# Nanobody substitutions against the ribosomal silencing factor RsfS

This site on bacterial RsfS poses a problem of mixed chemistry. Aromatic and aliphatic side chains lie beside charged ones, so a binder must cover nonpolar surface without leaving polar groups cut off from water and unpaired. The binder here is a 120-residue nanobody. All structures and changes in binding are computed, and none has been tested by experiment.

Target sequence: MSSIAGAEPARPRRTVPATTDTHATALAAAREALKKKAADVVVLDLRALTGVCDYFIIATGRTDTQVRAIADQVEEGMKEQGQRVWHVEGHRSGRWVLLDFVDIVVHVFDPDARDLYQLEKLWRDAGREEIADD

Starting nanobody: QVQLQESGGGLVQAGGSLRLSCAASGSISSIPMQDWDRQAPGKQRELVATIFLPIFINYADSVKGRFTISRDNAKNTVYLQMNSLKPEDTAVYYCNAKLFDEDGDPADYWGQGTQVTVSS

Structure prediction before any mutation:
């Protein structure tokens, strides 16, 4: 049976990995966000907490335009590395863009949205890794 | 200009089940995050379950395995299926929606609550 959360989405989870290292995938996505100068980029390790995905990547853009630019860069850069996005939510508004790559999920917030939703606090038991430029 | 209306509460014997609904209406494009909270007499309000885009869910430890949150986006309705109910689950249950309003400002809406009473 899947996660303690109880819900079983129709969303695919790989039973046989096509890639070898989802942490490396998470770091690649974080680096793509940094190419558009995302701020406060963090990786949350959810593997012990839920079966829905392995990692969250959370990043901040200062404006709706930058949030969209960060999200676009992540999607295109990951696609060039063979990682196609499964679902995108919120791109038009540029306040909270969610890019679901199944094994990892990227969240790009503006500052007010990041403060409102506080995903890091919701998932405070996750391992946390800050990703700096360089 | 969003209104949340809970329903589905009532009296049930221990071990029973209830399904709560929270219907959202008004000027809504999407609701990225919705919660169920509860408040028992003499206790502080506590978070029970959270659902946020697109399918991410979190539960309080006290309800894991017994409660299930779900959402019907076409109806702007979130549900809380409560199974194996215990007297300790007796509370007023509130739904919450976190969104940005038409002006782009952060907004946090609450329903009026629905009473759940679990008898021994």
């Amino acid at each position: 049976m899947s996660s303690i959360a109880g819900a079983e989405p129709a969303r695919p989870r790989r039973t046989v990995p096509a890639t070898t290292d989802t942490h490396a995938t998470a770091l690649a996505a974080a680096r793509e966000a940094l190419k558009k100068k995302a701020a406060d980029v963090v990786v949350l390790d959810l593997r012990a907490l839920t079966g829905v995905c392995d990692y969250f990547i959370i990043a901040t853009g200062r404006t709706d335009t930058q949030v969209r630019a960060i999200a676009d860069q992540v999607e295109e850069g990951m696609k060039e590395q063979g990682q196609r996005v499964w679902h995108v939510e919120g791109h038009r508004s540029g306040r909270w863009v969610l890019l679901d790559f199944v094994d990892i999920v990227v969240h790009v917030f503006d500052p007010d949205a990041r403060d409102l939703y506080q995903l890091e606090k919701l998932w405070r038991d996750a391992g946390r890794e800050e990703i700096a430029d360089d | 200009q969003v209104q949340l209306q809970e329903s589905g509460g009532g009296l049930v014997q221990a071990g029973g089940s209830l399904r709560l609904s929270c219907a959202a209406s008004g000027s809504i494009s999407s609701i990225p995050m919705q919660d169920w909270d509860r408040q028992a007499p003499g206790k502080q309000r506590e978070l029970v379950a959270t659902i946020f885009l697109p399918i991410f869910i979190n539960y309080a430890d006290s309800v894991k395995g017994r409660f299930t949150i779900s959402r019907d986006n076409a109806k702007n309705t979130v549900y809380l299926q409560m199974n194996s109910l215990k007297p300790e689950d007796t509370a007023v249950y509130y739904c919450n929606a976190k969104l940005f309003d038409e002006d782009g400002d952060p907004a946090d809406y609450w329903g009026q609550g629905t009473q759940v009473t679990v008898s021994s």

Numbering is sequential along each chain rather than by an antibody scheme. Initially, nanobody Pro32 and Met33 in CDR1 lie against target Tyr117. CDR2 covers strand residues, including target Phe56, Trp96 and Leu98, while CDR3 reaches target Arg95, Leu116 and Tyr117. Every substitution is in the nanobody and is judged against the template, the best design up to that point.

## Trial 1: Pro32→Asn, Phe52→His, Leu53→Phe, Phe56→Pro

With these CDR1 and CDR2 substitutions, predicted affinity falls. In the template, Pro32 and Phe52 both meet target Trp96, Leu53 meets target Glu89 and Leu98, and nanobody Phe56 rests against target Val52, Cys53, Phe56 and Val105. The variant cannot be placed reliably. Loss of hydrophobic surface is a plausible cause, but no substitution can be singled out.

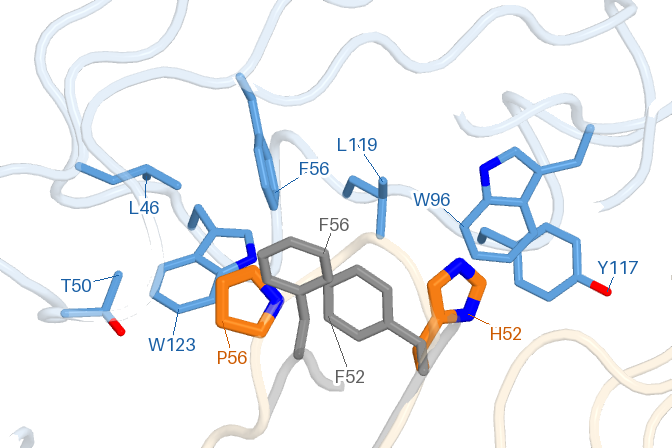
Phe56→Pro and Phe52→His, overlaid on the template's pose near target Phe56, Trp96 and Leu119, with old side chains gray, new ones orange and target residues blue. Here and below, any dashes link polar atoms that lie close in one sampled model; only those that persist from model to model count as bonds in the text.

## Trial 2: Thr50→Asp, Phe56→Glu, Ile57→Thr, Phe100→Tyr

Predicted affinity falls when these CDR2 and CDR3 changes are combined. Beforehand, Thr50 grazes target Leu122, Ile57 has no stable contact, and Phe100 lies against target Arg95 and Tyr117. No dependable pose emerges. The carboxylates at positions 50 and 56 would face largely nonpolar surface, where shedding water is costly, which may contribute.

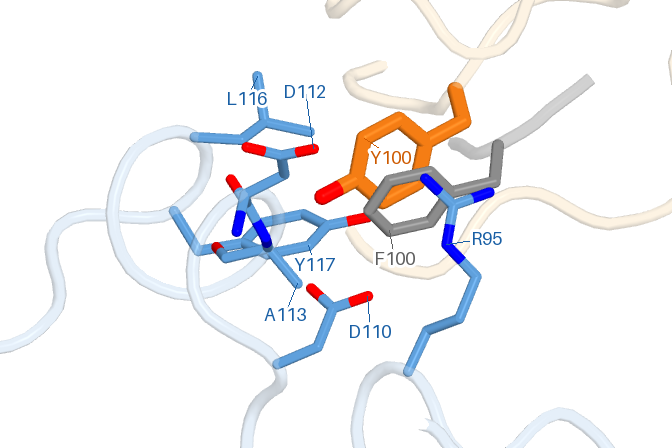
Phe100→Tyr near target Arg95, Leu116 and Tyr117.

## Trial 3: Leu53→Pro, Phe56→Tyr

This CDR2 pair lowers predicted affinity, and the binding geometry is uncertain. Proline could restrict the loop and lose leucine's reach toward target Glu89 and Leu98. Tyrosine keeps the ring but brings a hydroxyl toward the hydrophobic patch around target Val52 and Phe56. Either could be responsible.

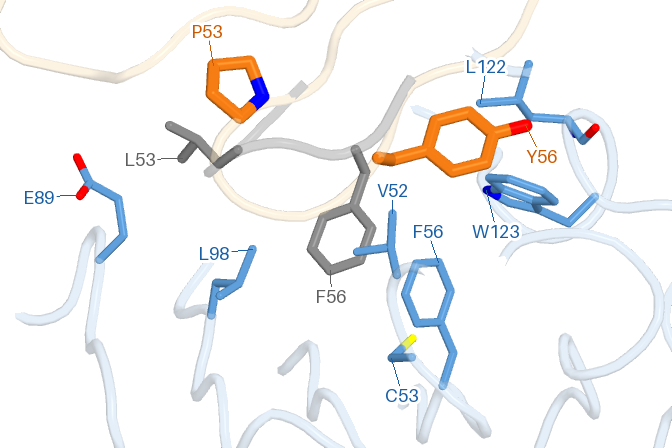
Phe56→Tyr and Leu53→Pro, overlaid on the template's pose near target Val52, Phe56, Glu89 and Leu98.

## Trial 4: Phe52→Ala, Tyr59→Phe, Phe100→Arg

Predicted affinity falls for this CDR2 and CDR3 combination. Alanine removes the ring that spans target Phe56, Trp96, His107 and Leu119, and Arg100 would put a positive charge near target Arg95. Tyr59 has no stable contact to lose. Without a trustworthy pose, lost packing and repulsion remain conjectures.

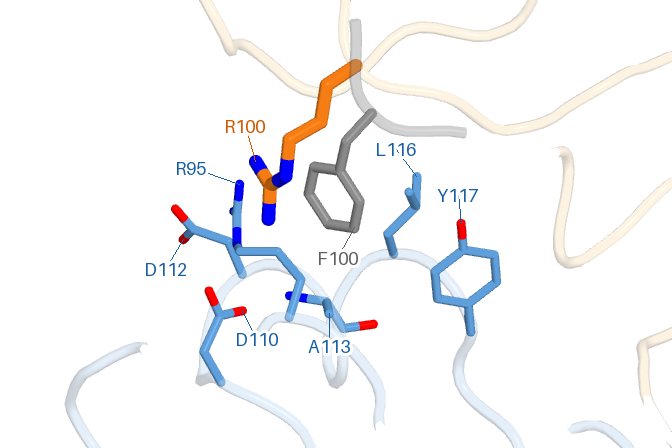
Phe100→Arg, overlaid on the template's pose near target Arg95, Asp112 and Tyr117.

## Trial 5: Tyr59→Asn

This CDR2 substitution leaves predicted affinity about the same. Tyr59 does not steadily engage the target, which fits the tolerance of a smaller side chain. The variant's pose is uncertain, however, and the starting design remains the template.

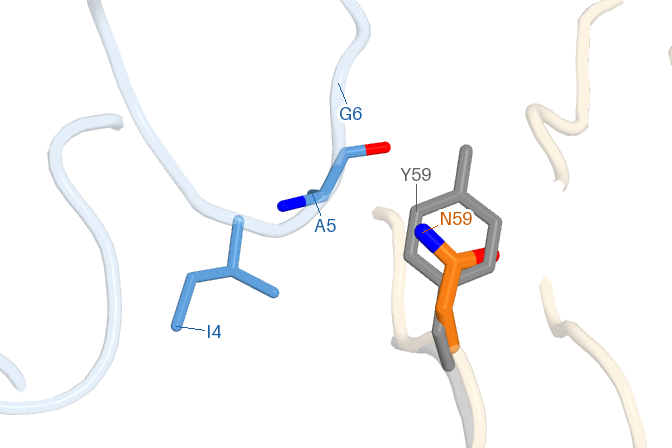
Tyr59→Asn, overlaid on the template's pose near target Ile4, Ala5 and Gly6.

## Trial 6: Ile55→Thr

Predicted affinity rises with threonine at this CDR2 position. Ile55 lies against target Arg11, whereas the smaller, more polar Thr55 only brushes target Val52. The nanobody shifts, so that its Pro54 takes over the Arg11 contact and its Asn58 hydrogen-bonds to the backbone of target Leu122. The benefit may come from this repositioning more than from threonine's own contact. The variant becomes the template.

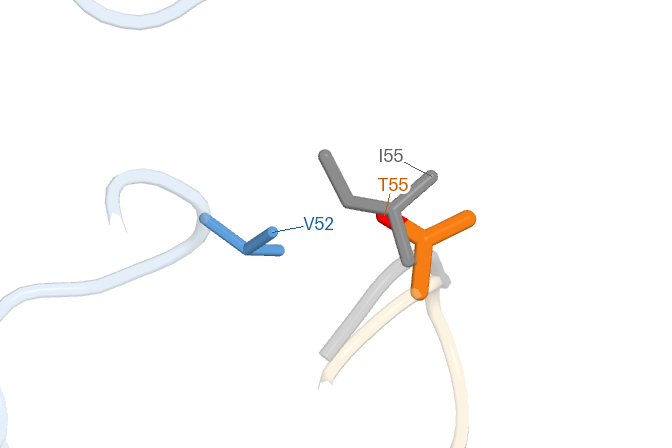
Ile55→Thr near target Val52, with the earlier nanobody overlaid on the new pose.

## Trial 7: Ser29→Ala

Predicted affinity is essentially unchanged by this CDR1 substitution. Ser29 has a marginal contact with target Ser3, and Ala29 has no steady partner in a shifted pose. The hydroxyl appears to contribute little, and the template is retained.

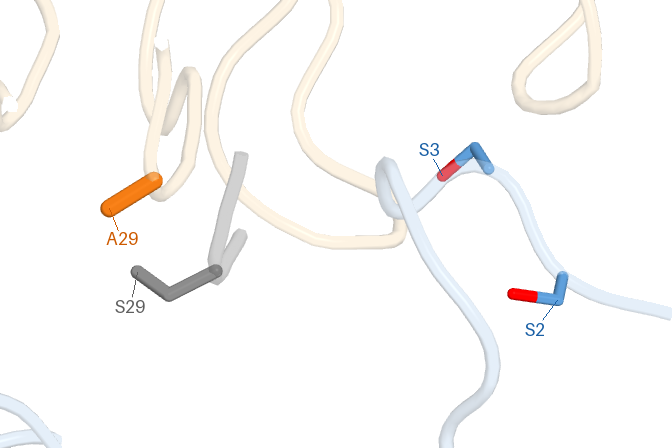
Ser29→Ala near target Ser2 and Ser3.

## Trial 8: Asp105→Asn

Removing this CDR3 charge makes no clear difference to predicted affinity. Asp105 skims target Ser93 and Arg95, while Asn105 engages neither. As the pose shifts, nanobody Phe100 gains target Arg95 and nanobody Pro106 gains target Leu116. In exchange, the hydrogen bonds from nanobody Ser30 to target Glu89 and from Asn58 to target Leu122 disappear, as does Pro54's contact with target Arg11. These changes may offset one another, and the substitution is not kept.

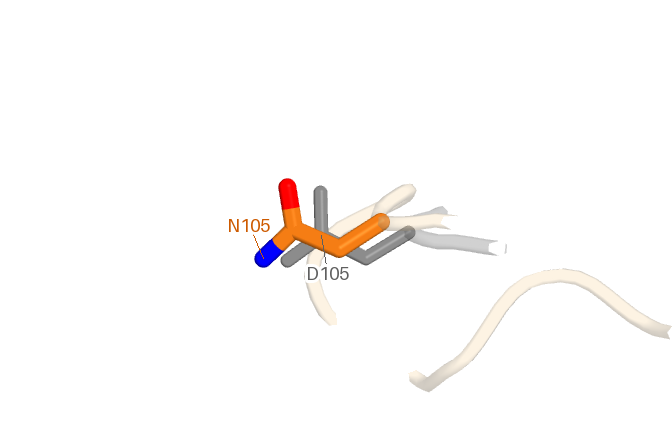
Asp105→Asn, with the earlier nanobody overlaid on the new pose and no target residue near enough to draw.

## Trial 9: Ile31→Leu, Pro32→Gly, Leu53→Met, Ala107→Leu

Together, these substitutions across the three CDRs raise predicted affinity. Ile31 has no stable contact, but Leu31 settles against target Glu89, Trp96 and Leu98. Gly32 gives up proline's contact with Trp96 and just reaches target Tyr117. Met53 sits more fully against Glu89 and Leu98 than leucine does. Leu107 loses alanine's backbone hydrogen bond to Tyr117 and lightly meets target Leu116.

In the shifted pose, nanobody Met33, Asn58 and Lys98 gain packing against target Tyr117, Leu122 and Leu116, respectively, while contacts with target Arg11 and Cys53 and between nanobody Phe100 and Trp96 are lost. Better aliphatic coverage of the strands may explain the gain, although no substitution is isolated. All are carried forward.

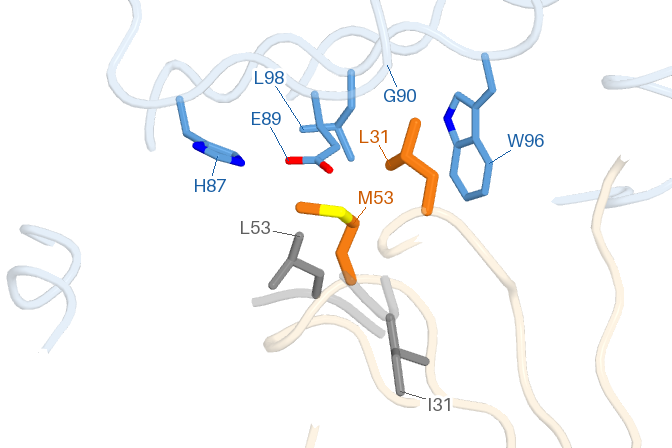
Leu53→Met and Ile31→Leu near target Glu89, Trp96 and Leu98.

## Trial 10: Phe100→Thr

Predicted affinity falls with this CDR3 substitution. Phe100 now spans target Arg95, Asp112, Ala113, Leu116 and Tyr117, whereas threonine only grazes Tyr117. Nanobody Met53 also loses target Leu98. New contacts, including a salt bridge from nanobody Asp105 to Arg95, apparently do not make up for the surface left uncovered in this version of the loop.

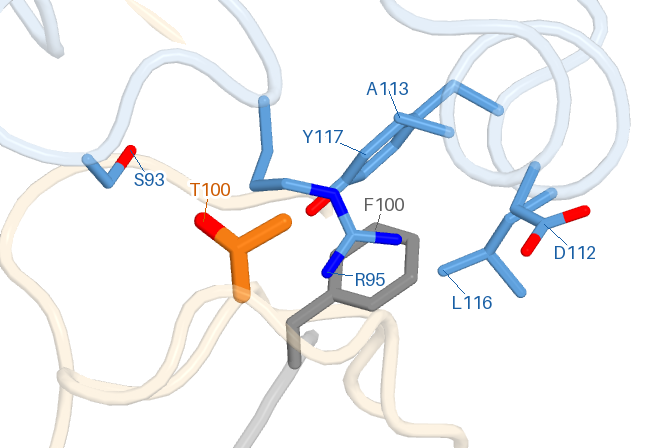
Phe100→Thr near target Arg95, Ala113, Leu116 and Tyr117.

## Trial 11: Met33→Phe

Predicted affinity falls sharply with phenylalanine at this CDR1 position. Methionine rests against target Tyr117, and the ring keeps that contact while adding target Trp96 and Leu119. The contacts therefore do not explain the loss. A rigid ring may fit poorly where a flexible chain can adapt.

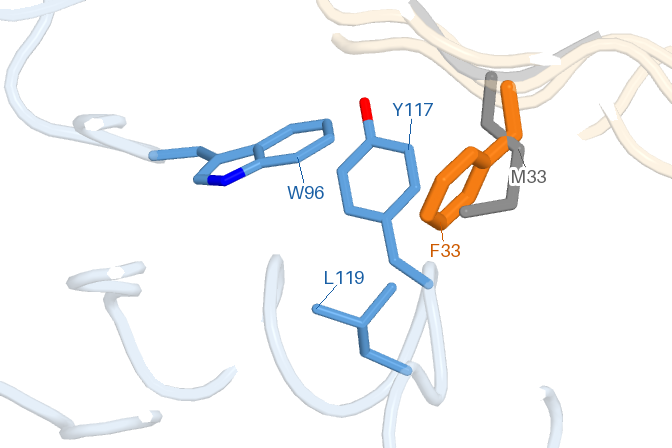
Met33→Phe among target Trp96, Tyr117 and Leu119.

## Trial 12: Phe52→Gln, Phe100→Tyr, Pro106→Glu

A large fall in predicted affinity follows these CDR2 and CDR3 substitutions, and no reliable pose is found. Glutamine replaces a ring lying against target Phe56, Trp96, Leu119 and Leu122. Tyr100 adds a hydroxyl, and Glu106 brings charge where proline skims target Leu116. Added polarity on hydrophobic surface is a likely, but unseparated, cause.

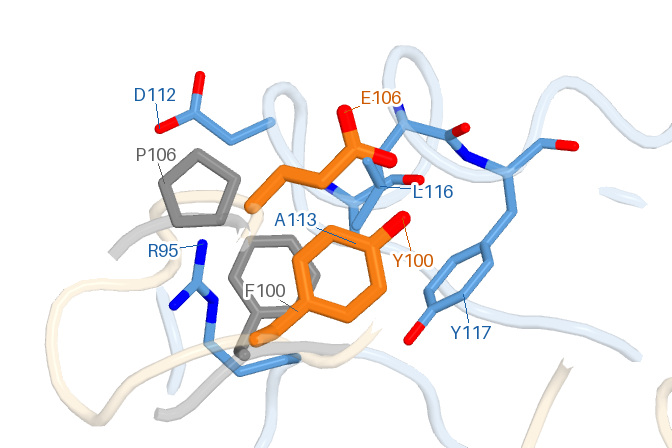
Phe100→Tyr and Pro106→Glu, overlaid on the template's pose near target Arg95, Asp112 and Leu116.

## Trial 13: Phe100→Tyr

On its own, this substitution lowers predicted affinity. Tyrosine keeps phenylalanine's contacts with target Arg95, Ala113, Leu116 and Tyr117 but loses target Asp112, and nanobody Met53 parts from target Leu98. The hydroxyl gains no evident hydrogen bond to repay its bulk. The smaller fall suggests that Gln52, Glu106 or both add to the loss in trial 12.

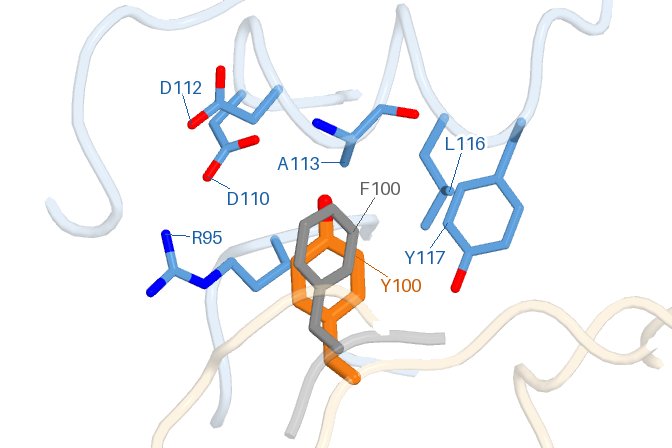
Phe100→Tyr near target Arg95, Asp112, Leu116 and Tyr117.

## Trial 14: Ser29→Pro, Glu102→Asp

Predicted affinity rises with this CDR1 and CDR3 pair. Neither position steadily contacts the target before or after. Elsewhere, nanobody Met33 gains target Leu122 and nanobody Phe52 gains target Trp123. An indirect effect on loop shape, such as stiffening by proline, is possible but unproven. Both substitutions enter the template.

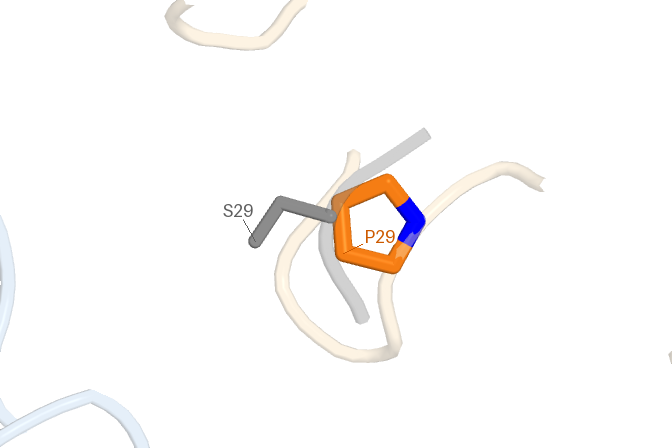
Ser29→Pro, with no target residue near enough to draw.

## Trial 15: Phe100→Thr, Gly104→Asp, Pro106→Leu

With these CDR3 substitutions, predicted affinity rises. Thr100 gives up the ring's packing against target Ala113, Leu116 and Tyr117, but stays against target Arg95 and forms hydrogen bonds with Tyr117, including through backbone. Leu106 covers target Arg95, Asp112, Ala113 and Leu116, where proline only skims Leu116. Asp104 keeps glycine's backbone hydrogen bond to Arg95, meets target Ser93 and forms a salt bridge with target Arg92. Nanobody Asp108 also gains Leu116.

Threonine alone is unfavorable in trial 10, so it probably depends on its neighbors here, with leucine taking over the surface that phenylalanine vacates. The set is kept, and its individual contributions remain unresolved.

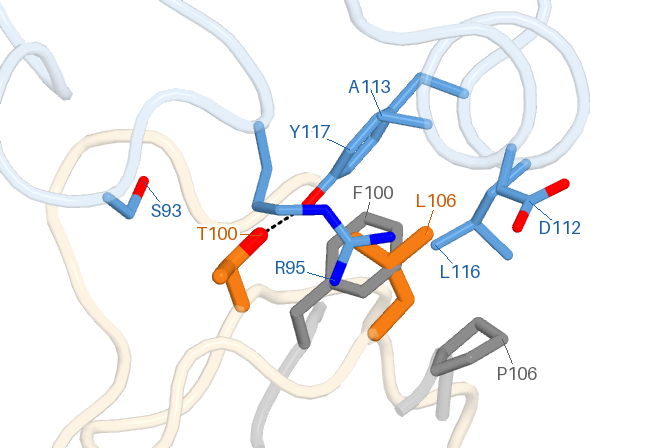
Phe100→Thr and Pro106→Leu near target Arg95, Asp112, Leu116 and Tyr117.

## The resulting design

The trial 15 variant is the best overall, with a confidently modelled interface and predicted affinity far above that of the start. It carries Ser29→Pro, Ile31→Leu, Pro32→Gly, Leu53→Met, Ile55→Thr, Phe100→Thr, Glu102→Asp, Gly104→Asp, Pro106→Leu and Ala107→Leu.

Final nanobody: QVQLQESGGGLVQAGGSLRLSCAASGSIPSLGMQDWDRQAPGKQRELVATIFMPTFINYADSVKGRFTISRDNAKNTVYLQMNSLKPEDTAVYYCNAKLTDDDDDLLDYWGQGTQVTVSS

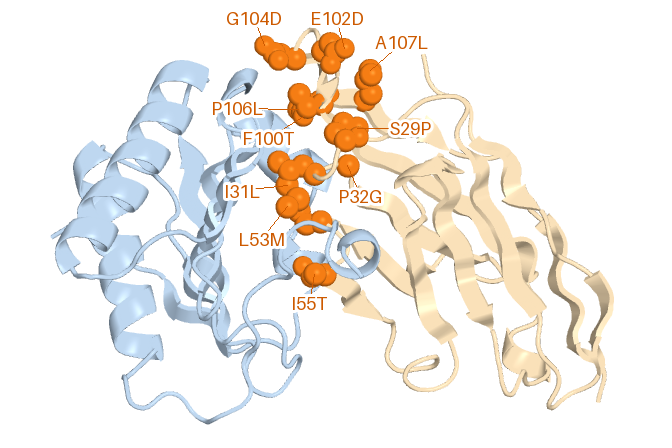
The final complex, with RsfS pale blue, the nanobody pale orange and side chains that differ from the start as orange spheres.

## What RsfS wants from a binder

The predictions favor a hydrophobic center. Nanobody Phe52 covers target Trp96, His107 and Leu119, and nanobody Phe56 covers target Val52, Phe56 and Val105. Aliphatic chains suit positions 31 and 53 near target Glu89, and flexible Met33 suits target Trp96, Tyr117 and Leu122. The target's Ala113 and Leu116 appear to need nonpolar cover, from Phe100 or from Leu106 accompanied by Thr100.

Polar groups are favored where they have partners: Asn58 with the backbone of target Leu122, Thr100 with target Tyr117, and Asp104 with target Arg92. Small, polar Thr55 is preferred to isoleucine. Framework Asp61 lies near target Asp125, a possible repulsion that remains untested.

The predictions argue against phenylalanine at 33, tyrosine at 100, and shrinking position 100 without replacing its packing. They also discourage replacing the rings at 52 and 56, although that evidence comes only from combined substitutions with uncertain poses.